Client: How can a small helical binder cover a greasy patch while also satisfying the exposed backbone and polar side chains around it? My target is steroid delta-isomerase from Mycobacteriales.

Target sequence: MATPDQIREVVARYAKRLTAGSASDIADLYTADAVVEDPVGTPPHEGRDAIEKFYATVCQADLTAEHQGVRVAGDSAAFGLTVVAKAGDQTITVNPIDVMTFDSDGKITSMRAYWSQDDMTVE

Starting minibinder: SKVEELEKEIKELIEELEKLLSKPLDESGWTEQDKQEYYSALFWFILLKSVVEKVKGKLSEEELEQILSDLKEYGEIFRRKYQ

Consultant: The binder's second helix lies across that site and makes most of the contacts. All structures and effects here are predicted by a model, with no experimental test. Each mutant is compared with the baseline, the best design so far.

Client: What happens with F43S and E53Q in the binder?

Consultant: Phe43 rests on target Ile92, Val94 and Trp115; Glu53 touches target Ala87 and hydrogen-bonds to the Gly88 backbone. The pair is predicted to diminish binding sharply. No reliable pose emerges. Losing the aromatic ring is a plausible cause, though neither mutation is isolated.

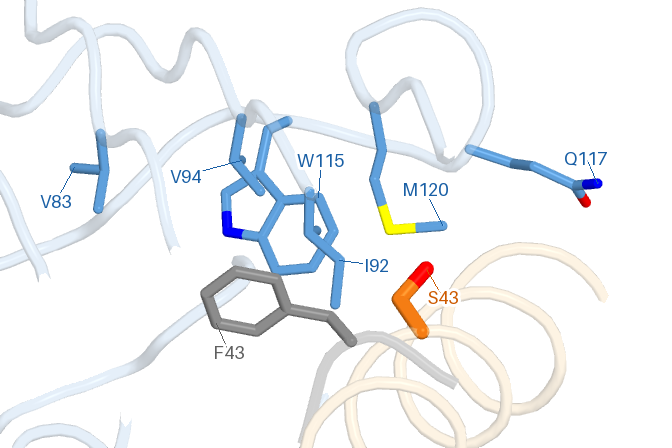
F43S near target Ile92, Val94 and Trp115, with the old side chain gray, the new orange and target residues blue. In every panel, a dashed line is a polar contact in that particular model; a bond that most other predictions lack is treated as absent in the text.

Client: And Q33N with K49L?

Consultant: Gln33 hydrogen-bonds to the target's Gly41 backbone, and Lys49 to its Gln90. This mutant is predicted to be strongly deleterious. Both bonds vanish, probably because asparagine is too short and leucine, which only grazes target Ala87, has no polar tip.

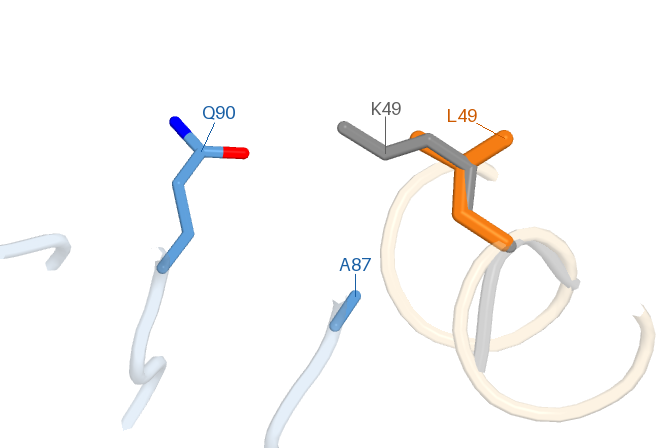
K49L beside target Ala87 and Gln90.

Client: What about Q36R and E63D?

Consultant: Gln36 sits against target Pro39 and Ser116, bonding to the backbone of Val40 and Trp115; binder Glu63 bonds to target Gln60. These mutations are predicted to diminish binding. Arginine shifts to target Gly41 and Thr42, and aspartate makes no stable contact, suggesting that neither fits the original hydrogen-bond geometry.

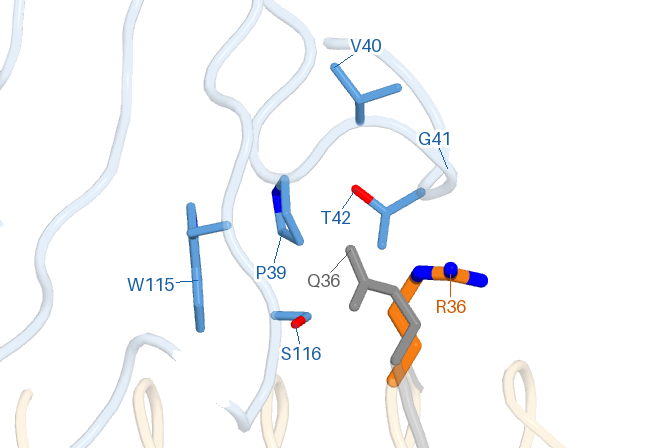
Q36R among target Pro39, Val40, Gly41, Thr42 and Trp115.

Client: How do S50W and V51S fare?

Consultant: Ser50 nestles against target Ala61 and Ala87, bonding to the Asp62 and Lys86 backbone; Val51 touches target Thr57, Gln60 and Ala61. The predicted effect is severely deleterious. Tryptophan keeps the Lys86 bond but loses Asp62, while the new serine contacts only Gln60. Bulk may displace the helix, since distant contacts with target Met120 also change.

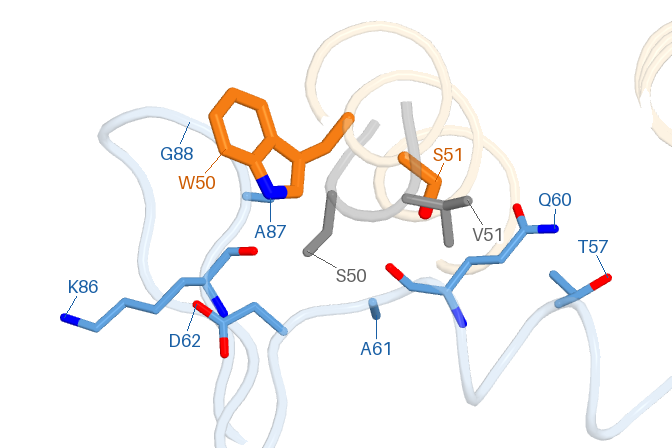
S50W and V51S near target Gln60, Ala61, Asp62 and Lys86.

Client: Suppose Q36R comes with K54D?

Consultant: Gln36 has its backbone bonds, while Lys54 bonds to the target's Ala61 backbone and lies against its Asp62. Binding is predicted to diminish greatly. Arginine merely brushes the target, and the new aspartate sits near Asp62, likely adding charge repulsion.

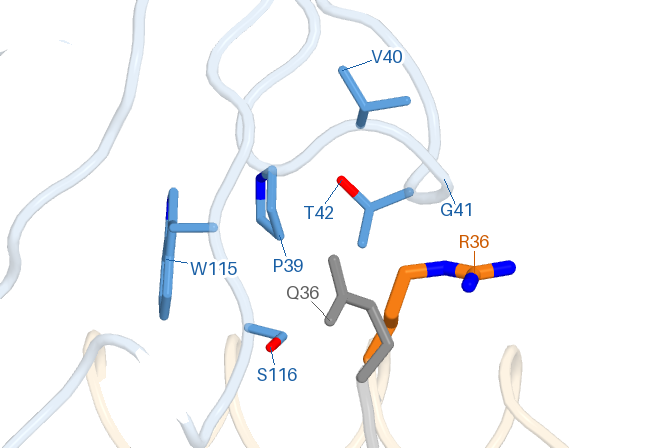
Q36R beside target Val40, Gly41 and Thr42.

Client: What of K35Q and E63H?

Consultant: Lys35 leans on target Gln117, and Glu63 bonds to target Gln60. The combination is predicted to be deleterious. Both replacements touch and hydrogen-bond to those same partners, so the contacts don't explain it.

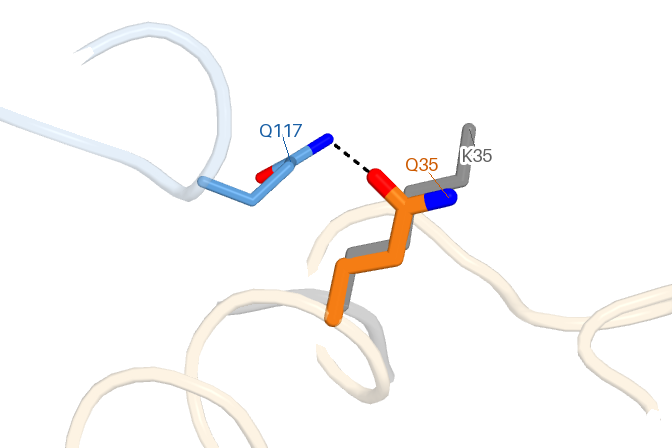
K35Q next to target Gln117.

Client: And Q33R plus E53K?

Consultant: The original residues bond to the target backbone at Gly41 and Gly88, respectively. This mutant is predicted to diminish binding. Each replacement only skims its glycine, and binder Leu47 loses target Thr57 and Leu63, so weaker edge contacts may unsettle the middle.

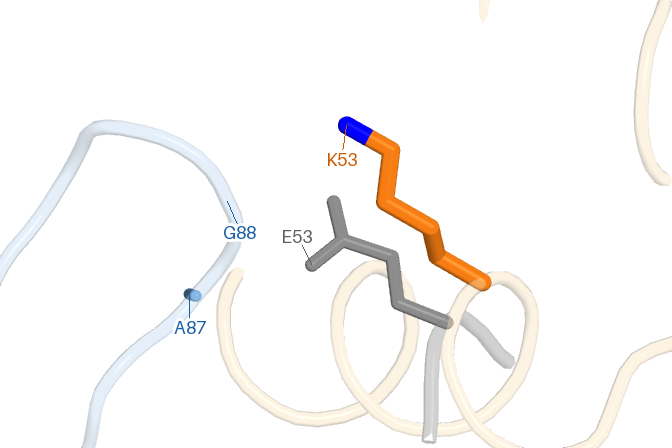
E53K beside target Ala87 and Gly88.

Client: What do V55H and Y82R do?

Consultant: Val55 scarcely reaches target Gln60, and Tyr82, on the third helix, has no lasting target contact. Together they are predicted to boost binding, and both enter the baseline. His55 rests against Gln60 and bonds to its backbone, a plausible source of the gain. Arg82 stays off the interface, but a contribution can't be excluded.

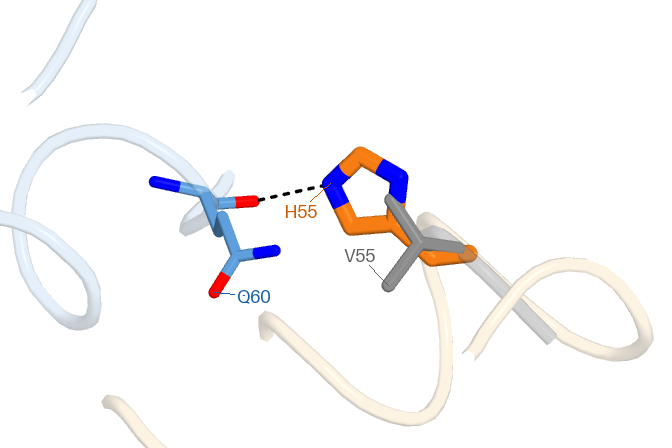
V55H next to target Gln60.

Client: How about Q33L with Q36H?

Consultant: Both glutamines hydrogen-bond to target backbone. Replacing them is predicted to be deleterious. Leucine loses target Gly41, while histidine keeps the bond to target Val40 but not Trp115. Glutamine's flexible amide, both donor and acceptor, seems better matched here.

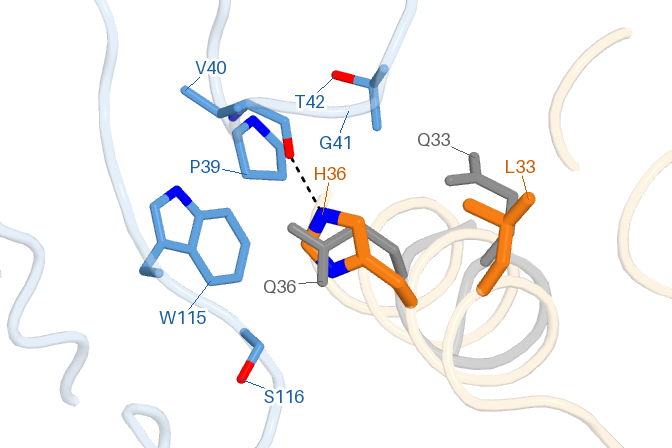
Q36H and Q33L near target Val40, Gly41 and Trp115.

Client: And E53A with L59W?

Consultant: Glu53 bonds to target Gly88, and Leu59, in a binder loop, grazes target Gln60. The prediction is diminished binding. Alanine makes no stable contact, and tryptophan still only grazes Gln60. Binder His55 and Glu63 both lose their bonds to Gln60, perhaps disturbed by the large ring.

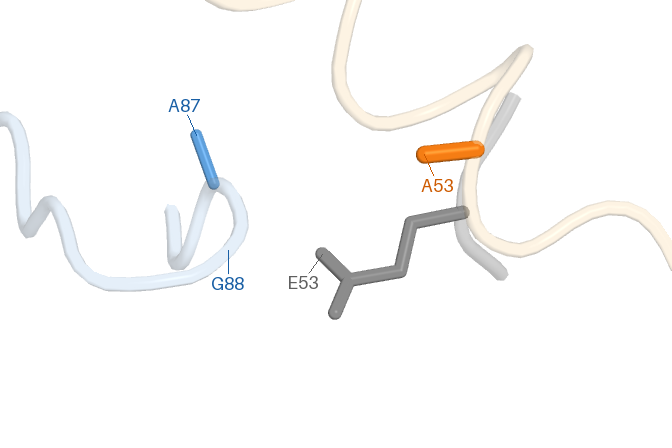
E53A near target Ala87 and Gly88.

Client: What follows from Y39F and E53I?

Consultant: Tyr39 lies against target Gln117 and Met120, and Glu53 has its bond to target Gly88. This pair is predicted to be beneficial and joins the baseline. Phe39 keeps both contacts without the hydroxyl, Ile53 settles on target Ala87, and binder Ser40 gains target Trp115. Nonpolar packing may outweigh the lost bond, though neither mutation can take sole credit.

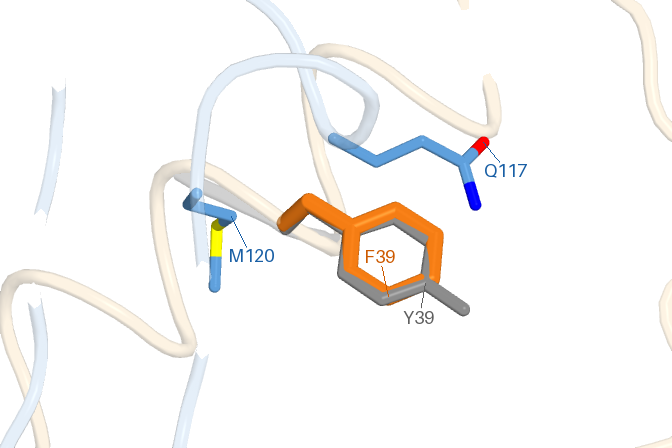
Y39F beside target Gln117 and Met120.

Client: What about E27G and S50L?

Consultant: Loop residue Glu27 brushes target Gln117, while Ser50 bridges the target backbone at Asp62 and Lys86. The mutations are predicted to diminish binding substantially. Glycine loses contact, and leucine touches target Ala85 and Ala87 but forms neither bond. Alongside the tryptophan mutant, this suggests that position 50 needs a small hydroxyl side chain.

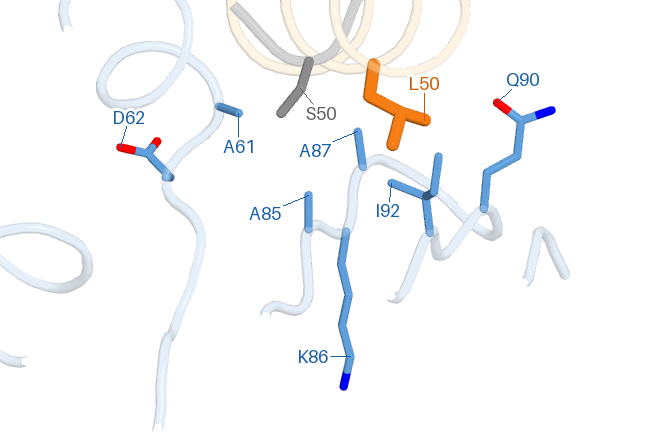
S50L among target Asp62, Ala85, Lys86 and Ala87.

Client: And E27R with S40R?

Consultant: Glu27 has that faint contact, and Ser40 tucks against target Pro39 and Trp115. A deleterious effect is predicted. Arg27 has no stable partner, and Arg40 meets target Pro39 and Thr42. Binder Gln36 loses its backbone bonds, possibly crowded out by Arg40.

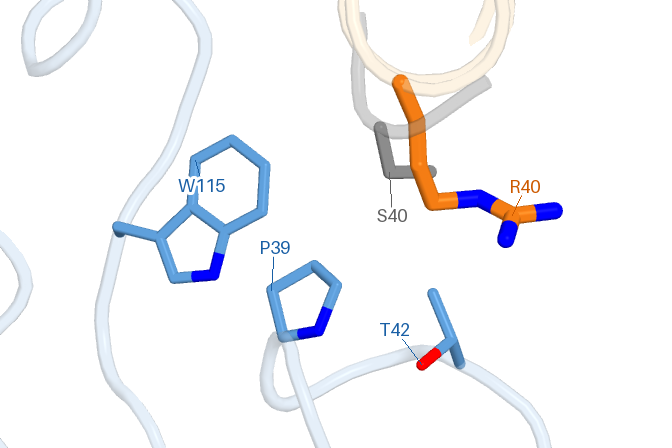
S40R near target Pro39, Thr42 and Trp115.

Client: What if those positions take E27Q and S40G?

Consultant: Starting from the same contacts, this mutant is predicted to be neutral, and the baseline stays. Gln27 skims target Gln117, and Gly40 skims target Pro39 and Trp115. Binder Gln36 keeps its bonds, suggesting that smallness matters more than the hydroxyl at position 40.

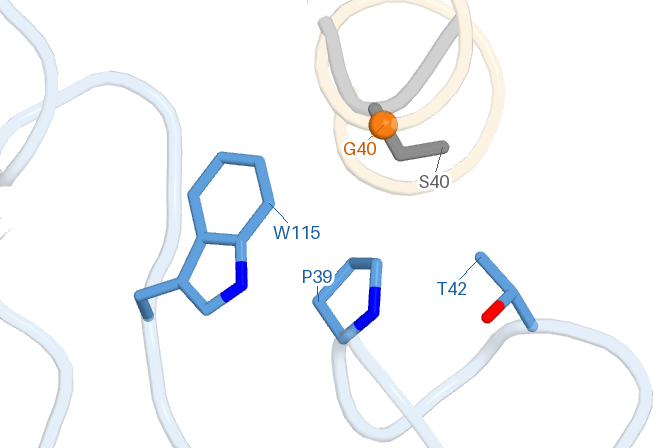
S40G near target Pro39, Thr42 and Trp115.

Client: How do L42T and I53K compare?

Consultant: Leu42 covers target Met120, and Ile53 covers target Ala87. The pair is predicted to diminish binding. Threonine hardly reaches Met120, which binder Phe39 also loses, and lysine moves to target Gly88. Reduced hydrophobic contact is the likely cost.

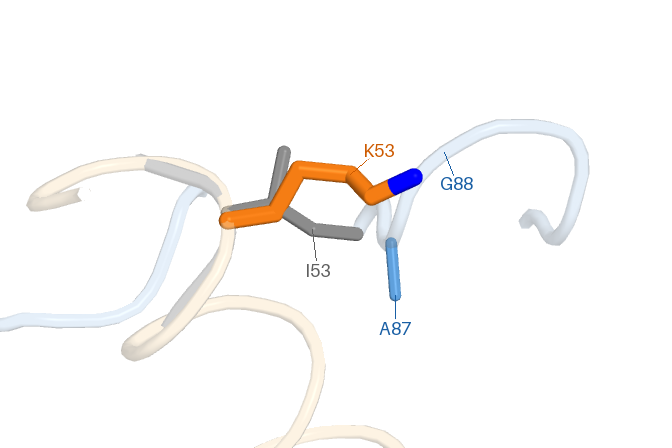
I53K beside target Ala87 and Gly88.

Client: And E27L with I53P?

Consultant: Glu27 lightly touches target Gln117, while Ile53 sits on target Ala87. This mutant is predicted to be highly deleterious. Neither replacement holds a contact, and binder Ser50 loses target Ala61 and its bond to Asp62. Proline probably distorts the helix.

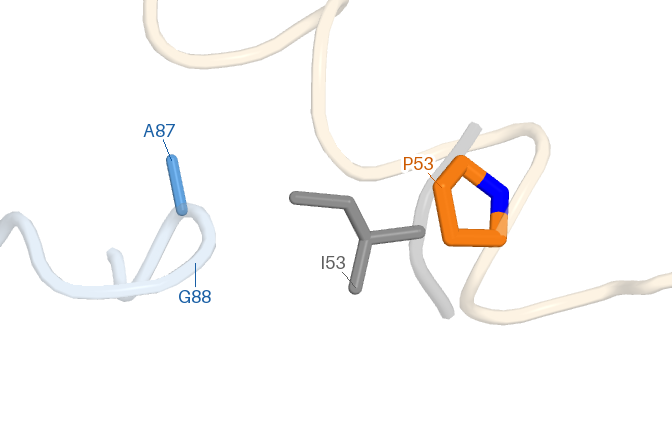
I53P near target Ala87 and Gly88.

Client: What about D34E and L71I?

Consultant: Neither Asp34, on the second helix, nor Leu71, on the third, consistently touches the target. The predicted effect is neutral, so neither mutation is kept. Both replacements are conservative and remain off the interface, which likely explains it.

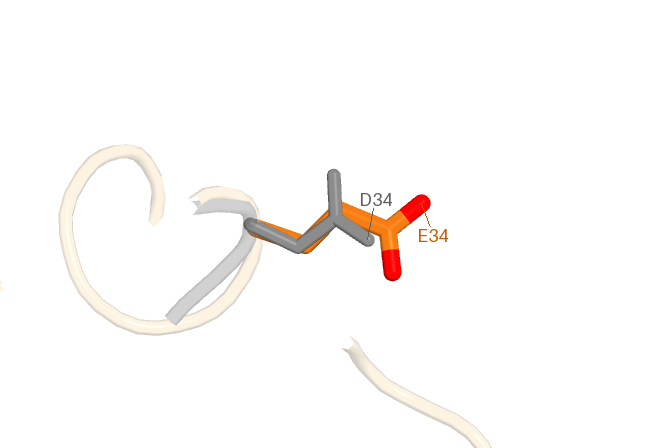
D34E, with no target residue close enough to draw.

Client: Which design comes out best overall?

Consultant: The one carrying Y39F, E53I, V55H and Y82R, which together are predicted to boost binding greatly over the start, with a confidently modelled interface.

Final sequence: SKVEELEKEIKELIEELEKLLSKPLDESGWTEQDKQEYFSALFWFILLKSVVIKHKGKLSEEELEQILSDLKEYGEIFRRKRQ

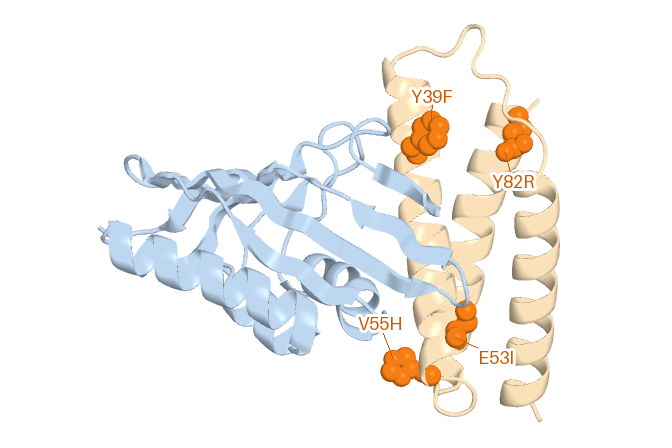
The final complex, with the target pale blue, the binder pale orange and side chains that differ from the start as orange spheres.

Client: So what does this target want from a binder?

Consultant: The predictions favor a hydrophobic helix face. Binder Phe43 covers target Ile92, Val94 and Trp115; binder Phe39 and Leu42 meet target Met120; and binder Ile53 meets target Ala87. The binder's Trp44, Ile46, Leu47 and Val51 complete that face, though only Val51 is varied among them.

Around it, they favor precisely fitted polar groups: binder Gln33, Gln36, Ser50, Lys54 and His55 bonding to target backbone, with Lys49 and Glu63 reaching target Gln90 and Gln60, respectively. Binder position 40 does best small. Since the mutations come in pairs, individual preferences remain inferences, but the predictions argue against bulk at binder positions 40 and 50, replacing the bonding glutamines, polar residues in the hydrophobic face, negative charge beside target Asp62, and proline in the contact helix.